The target was a DUF3806 domain-containing protein from Mycobacteriales.

Target sequence: MDHEGRVLGPEWTGRALRIPAAPVAANAPALAAVAVEAARDVAGVELDYSPASLSAVDTLLDGFREPGSDAMAETIFLFGCYVGEVLVRNAGYAWVDTPEDGLPYVGPLSVVCGPPDSGRFASPINKVFKRVDEGEGDSVSFFYEVFGS

Starting minibinder: SAAAQILTVPEKMAQMLKTEIEDIPPGNIEDILERFIEKQTENLSEETRKEAKSELDKPIDKVNFENVTDEDLEKLIKDVVAIAEKYRKLVQ

Modelled complex:
Amino acid sequence: MDHEGRVLGPEWTGRALRIPAAPVAANAPALAAVAVEAARDVAGVELDYSPASLSAVDTLLDGFREPGSDAMAETIFLFGCYVGEVLVRNAGYAWVDTPEDGLPYVGPLSVVCGPPDSGRFASPINKVFKRVDEGEGDSVSFFYEVFGS
Amino acid sequence: SAAAQILTVPEKMAQMLKTEIEDIPPGNIEDILERFIEKQTENLSEETRKEAKSELDKPIDKVNFENVTDEDLEKLIKDVVAIAEKYRKLVQ
């Protein structure tokens, strides 16, 4: 199989993203684990998939504001997978490929919780990009307070 | 510098809640507001938490989500945050 990254929607990227695995639901936990390794190796931060760790993610994401989300898009994407995995492990969510008739501009991966007809839908990858692009008004900690309780 | 923007706790909460609901399908907004209230009241008795959650019915009923305006959403968010503030003060 060719190595291919999935292209995110036009509003997020002007280029293809080179991530270590295709951005599909089955791979999302592995992509989250790459973020954990990166946080440890580059910043000395231990991410343990707890809800409390999300304040550290907010801080890590703020470090990407100067280079910008285009330059750091792959790494920011991986931290979005980490945030989604926190919801999966702690709040009963599951990864899905983002439906074409949903909110396609939120990226290729979403998390859902509950019955198919009345379940909750969250977009953790979109949230981490907004944190980098928009700053303190977009918090992954607050995102979890809203979606993960 | 320019005068620093100072937001009260409810104003910061409303701003943050607005950014969350603008990125979800309109059909999910009520559930998100319910979870927000559940989180804000998590340390209160079960009876009080149910009361707080039921207070969402009136503000939500005022909004036509099939044709919602930004003004309708801002009012809804302010009403929801006011509910949260009411019950937060009960904890002391």

All structures were computer models, and all effects on binding were predicted from them rather than measured.

## Mutant 1: M13A

M13A, in the binder's second helix, was predicted to be helpful. Neither methionine nor alanine made a lasting target contact, so the benefit was probably indirect. Binder I6 gained packing against target F142, and binder L17 and E20 reached target V146. Meanwhile, binder I32 and K39 lost touch with target V146 and E145, respectively. This mutant became the baseline.

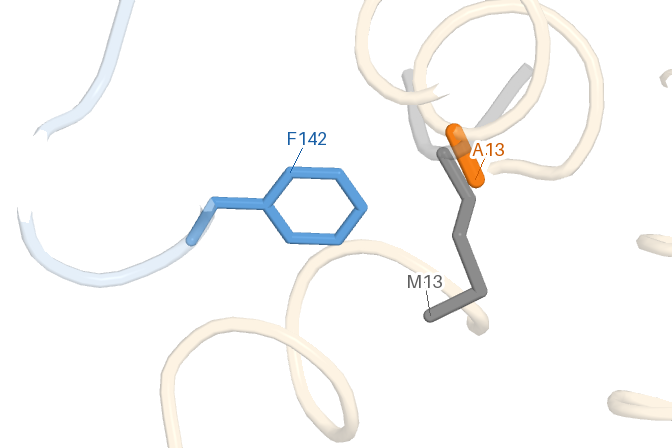
M13A near target F142, with the old side chain in gray, the new one in orange and the target in blue. Only one of the repeated predictions is pictured each time, with dashes for its possible hydrogen bonds; the text goes by what most predictions agree on, which may be fewer bonds.

## Mutant 2: M16F

The helix 2 swap M16F was expected to hurt. Methionine had rested against target F142, and phenylalanine reached target V146 as well. However, binder L17 and E20 both lost V146, and E20 also left F142 and came near the like-charged target D138. Those costs may have outweighed the gains, and the swap was set aside.

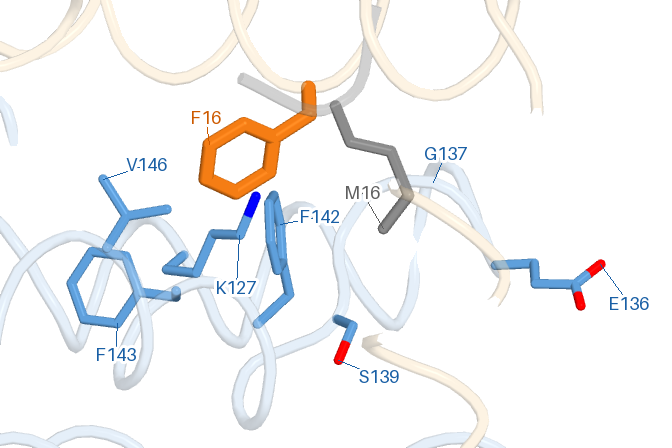
M16F with target residues including F142, F143 and V146.

## Mutant 3: I24M

I24M, in the loop between binder helices 2 and 3, was predicted to be very harmful. Isoleucine had packed against target F121 and F147, whereas the mutant could not be placed reliably on the target. With these neighbors, a flexible methionine may have braced the loop less well than a branched side chain. The baseline stood.

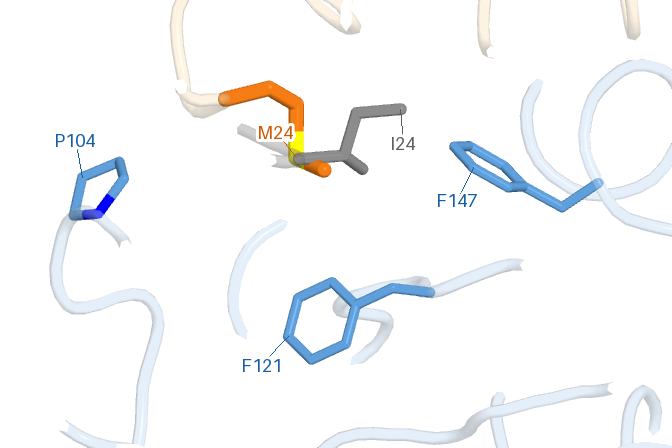
I24M beside target P104, F121 and F147.

## Mutant 4: D23V

At the end of helix 2, D23V was expected to hurt badly. The aspartate had touched target V106, hydrogen-bonded to target N126 and formed a salt bridge with target K130. Valine's side chain could supply neither polar interaction, which probably explained why no convincing complex emerged.

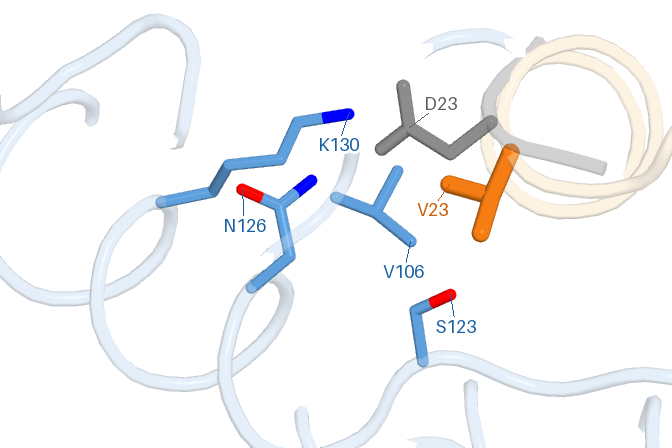
D23V laid onto the earlier design's pose, with target V106, S123, N126 and K130.

## Mutant 5: D23E

D23E was predicted to be strongly harmful too. Glutamate preserved the negative charge, yet the binder's placement became uncertain. Its extra methylene may have carried the carboxylate past the spot where it could engage both N126 and K130 of the target. The baseline kept D23.

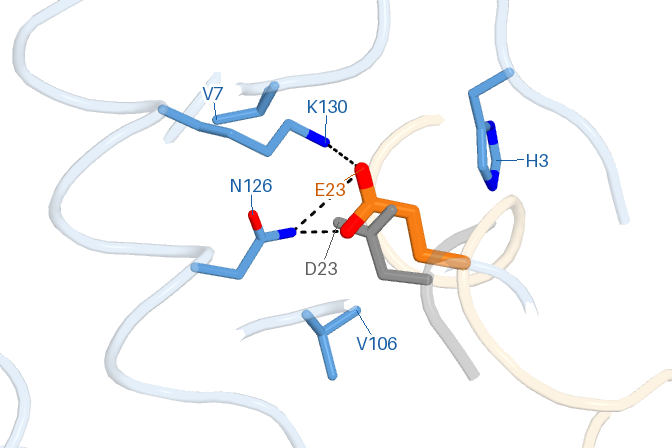
D23E with target residues including V106, N126 and K130.

## Mutant 6: A3L

In helix 1, A3L was expected to hurt. Alanine had sat against target F142 and E145, with a backbone hydrogen bond to the latter. Leucine held no stable target contact, and binder I24 also lost target F121. The larger side chain may have prevented the helix from approaching closely, and the swap was dropped.

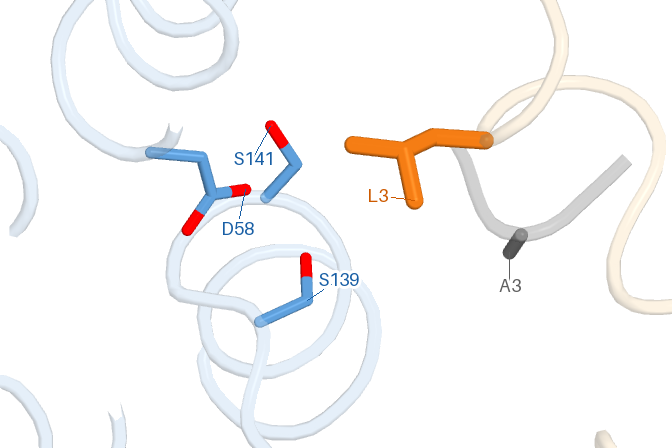
A3L with the old binder laid onto the new pose, near target D58, S139 and S141.

## Mutant 7: L17V

The swap L17V, in helix 2, was predicted to be severely harmful. Leucine had spanned target F142 and V146, while the valine mutant had no dependable binding arrangement. Valine is shorter and less comfortable in a helix, and either property could have mattered. L17 stayed.

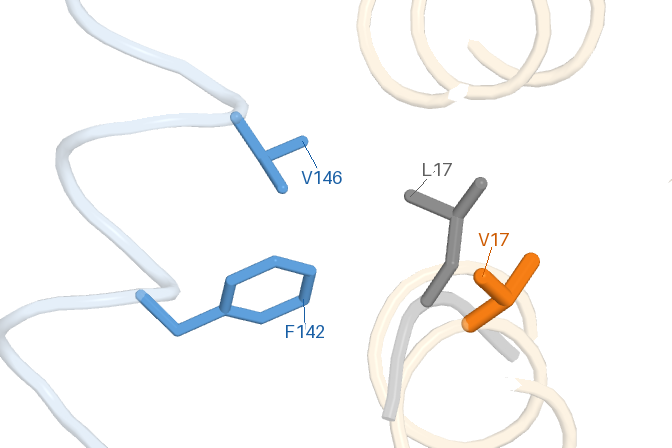
L17V next to target F142 and V146.

## Mutant 8: E22I

E22I, late in helix 2, was expected to hurt greatly. Glutamate had formed a salt bridge with target K130, and the isoleucine mutant lacked a trustworthy docking position. The cause could have been the lost charge or the arrival of a branched, greasy side chain in polar surroundings. The swap was not kept.

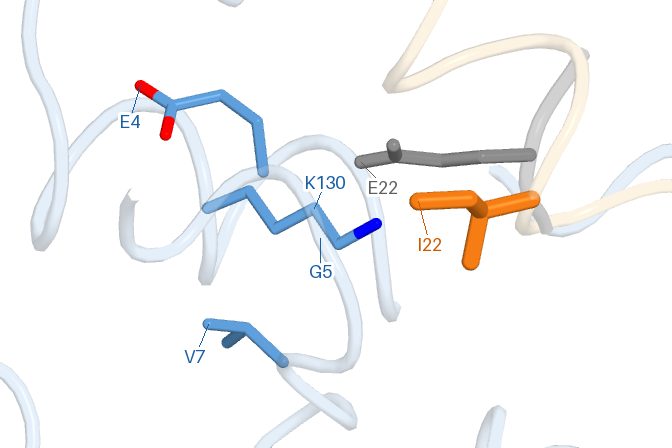
E22I with target E4, G5, V7 and K130.

## Mutant 9: I24M and I32F

Together, I24M in the loop and I32F in helix 3 were predicted to be very harmful. Both isoleucines had leaned on target F147, with I24 also touching target F121 and I32 touching target R120. The modelled complex was too uncertain to assign new contacts. Since I24M alone had fared similarly, this said little about I32F, and the baseline was unchanged.

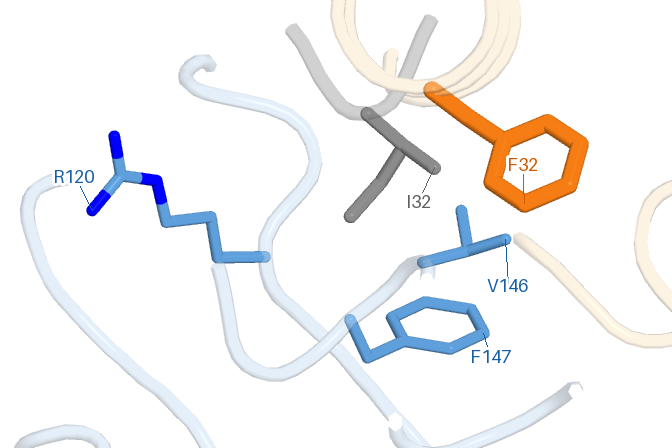
I32F beside target R120, V146 and F147.

## Mutant 10: L17F

Back in helix 2, L17F was expected to hurt. Phenylalanine touched the same target residues as leucine, F142 and V146, while binder E20 lost its packing against target F147. The ring found no new partner and may have nudged the helix out of position. Leucine was retained.

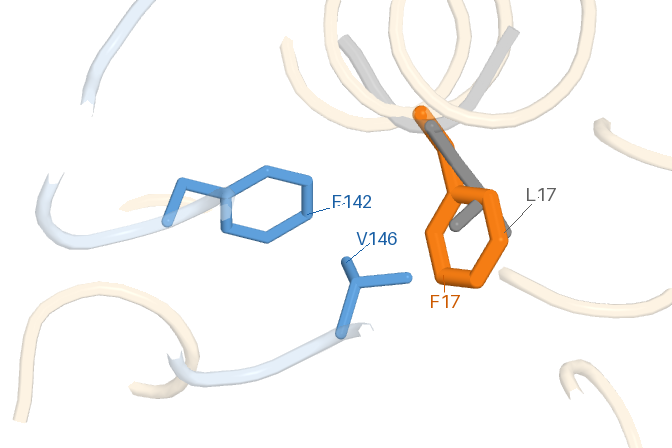
L17F alongside target F142 and V146.

## Mutant 11: M16T

M16T was predicted to be highly harmful. Methionine had extended from helix 2 to target F142, but with threonine the binder had no well-defined seat. A short, polar, branched side chain was probably a poor cover for that aromatic ring, and the swap was discarded.

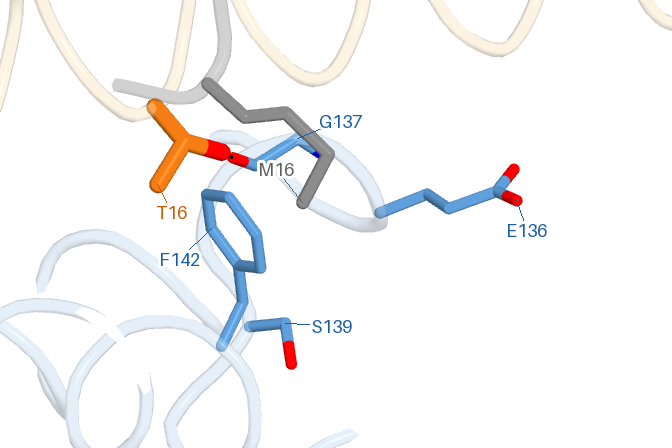
M16T near target E136, G137, S139 and F142.

## Mutant 12: N28M

N28M, early in helix 3, was expected to hurt a great deal. Asparagine had hydrogen-bonded to the backbone of target G119, and the mutant gave no reliable complex. Methionine has no amide to make that bond, so the swap plausibly removed a tether to the target loop. N28 remained.

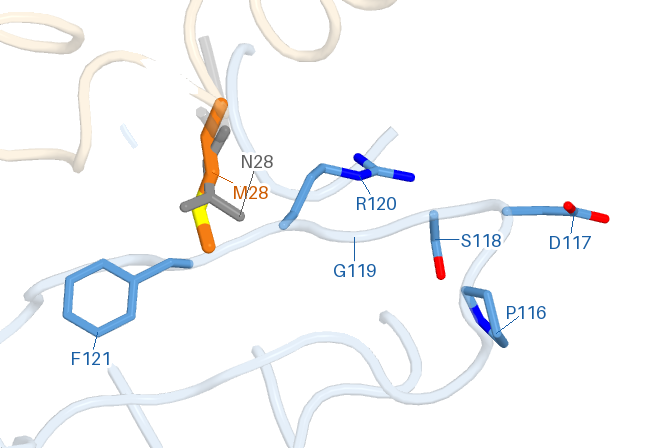
N28M with the target stretch from P116 to F121.

## Mutant 13: L17P and R35Y

The pairing of L17P in helix 2 with R35Y in helix 3 was predicted to be severely harmful. Leucine had covered target F142 and V146, and arginine had lain against target R120. Neither replacement could be positioned with confidence. Proline tends to break helices, making it a reasonable suspect, but the two effects were not separated. Both swaps were rejected.

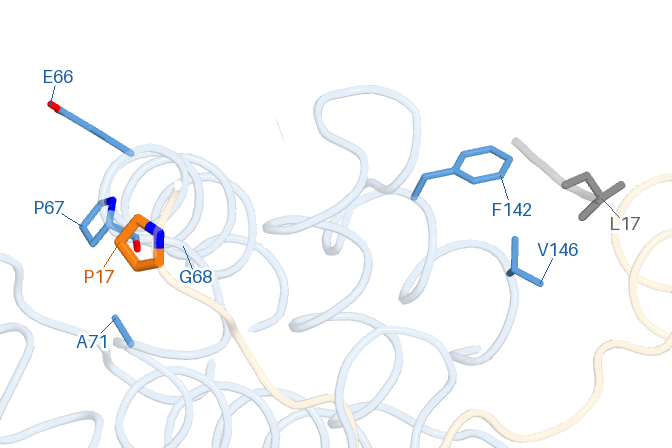
L17P laid onto the earlier design's pose, with target residues including F142 and V146.

## Mutant 14: M16S

M16S, in helix 2, was expected to hurt badly. Methionine's packing on target F142 gave way to an uncertain binding arrangement. Serine is unbranched, so its shared outcome with threonine pointed to lost reach and nonpolar surface more than to branching. The baseline held.

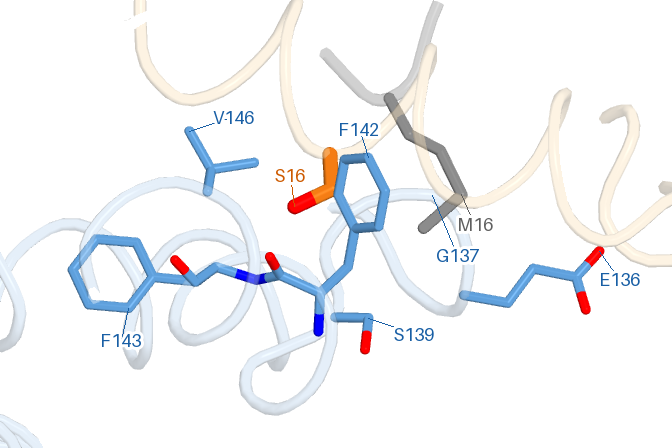
M16S laid onto the earlier design's pose, with target residues including F142, F143 and V146.

## Mutant 15: R35A

In helix 3, R35A was predicted to be very harmful. Arginine had packed against target R120 despite their shared positive charge. Alanine removed that repulsion, yet left the binder without a convincing placement. The long side chain may have contributed more through packing than it cost in charge, and R35 was kept.

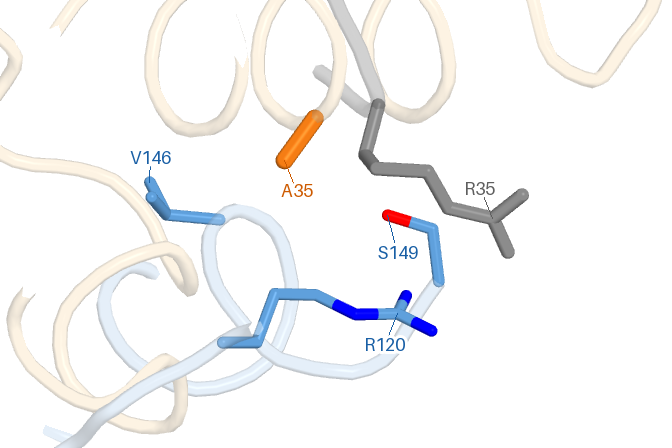
R35A laid onto the earlier design's pose, near target R120, V146 and S149.

## Mutant 16: A3N and R35Y

A3N in helix 1, combined with R35Y in helix 3, was expected to hurt severely. Alanine had contacted target F142 and E145, and arginine had contacted target R120. The mutant's interface was too doubtful to read. Other swaps had been unfavorable at both positions, so either could have been responsible, and neither was carried forward.

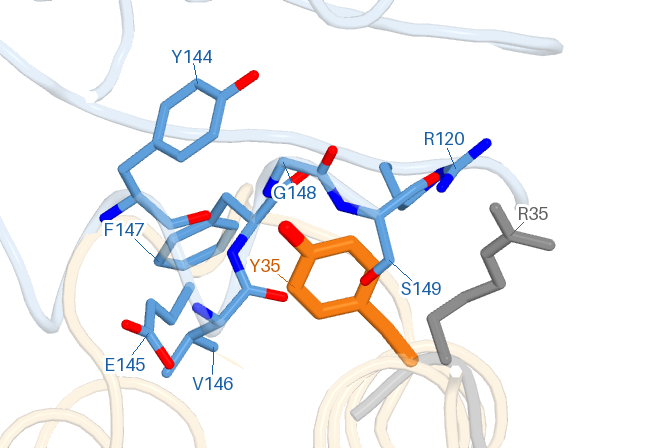
R35Y laid onto the earlier design's pose, with target R120 and Y144 through S149.

## Mutant 17: M16F and I32F

M16F in helix 2, combined with I32F in helix 3, was predicted to be helpful. Binder F16 kept target F142 and added V146, while binder F32 kept target F147 and traded R120 for V146. Both rings thus met the hydrophobic face of one target helix. Binder E20 and N28 gained packing on target K127 and F121, respectively, and binder D23 gained a backbone hydrogen bond to target S123.

As with M16F alone, binder L17 and E20 lost some hydrophobic contacts. Only I32F distinguished this mutant from that one, suggesting that the second ring made the rearrangement worthwhile. Both swaps joined M13A in the baseline.

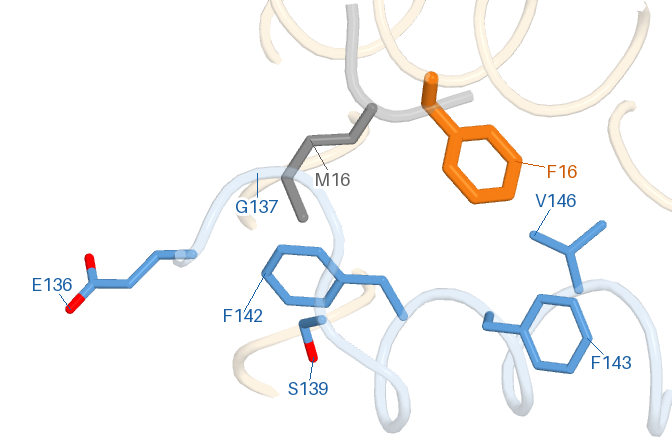
M16F among target residues including F142, F143 and V146.

## Mutant 18: I24M

On the new baseline, the loop swap I24M was expected to help. Isoleucine had by now been touching only target F147, and methionine reached target F121 as well. Binder K39 gained target V146, while binder E20 lost its packing on target K127 and binder E22 lost its salt bridge to target K130.

The same swap had been very unfavorable in both mutants that retained M16. One of those already carried I32F and differed from this mutant only at position 16, so F16 may have seated the binder in a way that made methionine's reach useful. I24M was kept.

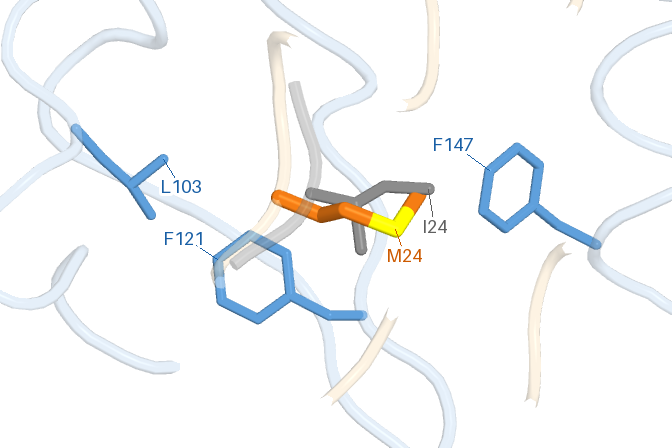
I24M beside target L103, F121 and F147.

## What the predictions favored

The best design carried M13A, M16F, I24M and I32F. It was predicted to be far better than the start, with a confidently modelled interface.

Final sequence: SAAAQILTVPEKAAQFLKTEIEDMPPGNIEDFLERFIEKQTENLSEETRKEAKSELDKPIDKVNFENVTDEDLEKLIKDVVAIAEKYRKLVQ

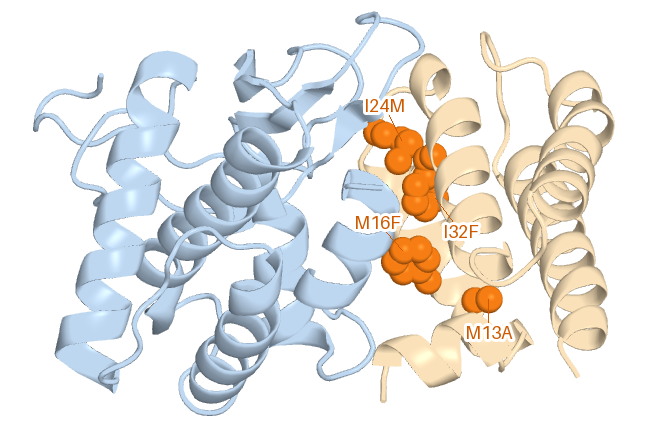
The whole final complex, with the target in pale blue, the binder in pale orange and the side chains that differ from the start as orange spheres.

The predictions favored broad hydrophobic coverage of target F142, V146 and F147, supplied by binder F16 and F32 together. With both rings present, they preferred methionine at binder position 24, spanning target F121 and F147. They also favored alanine at binder positions 3 and 13, and leucine over valine or phenylalanine at 17, although L17 ended without a direct contact.

Around that patch, they favored specific polar partners: binder D23 for target N126 and K130, and binder N28 for the backbone of target G119. Binder R35 was worth keeping despite the nearby positive charge. Binder E20 and K39 formed salt bridges with target K127 and E145, respectively, but were never varied.

The changes predicted to weaken binding were short polar residues at binder position 16, added bulk at 3, truncation at 35, hydrophobic replacements at 22, 23 or 28, and even a longer acid at 23. M16F and I24M were each unfavorable alone, and the predictions supported them only alongside the other swaps on the same hydrophobic patch.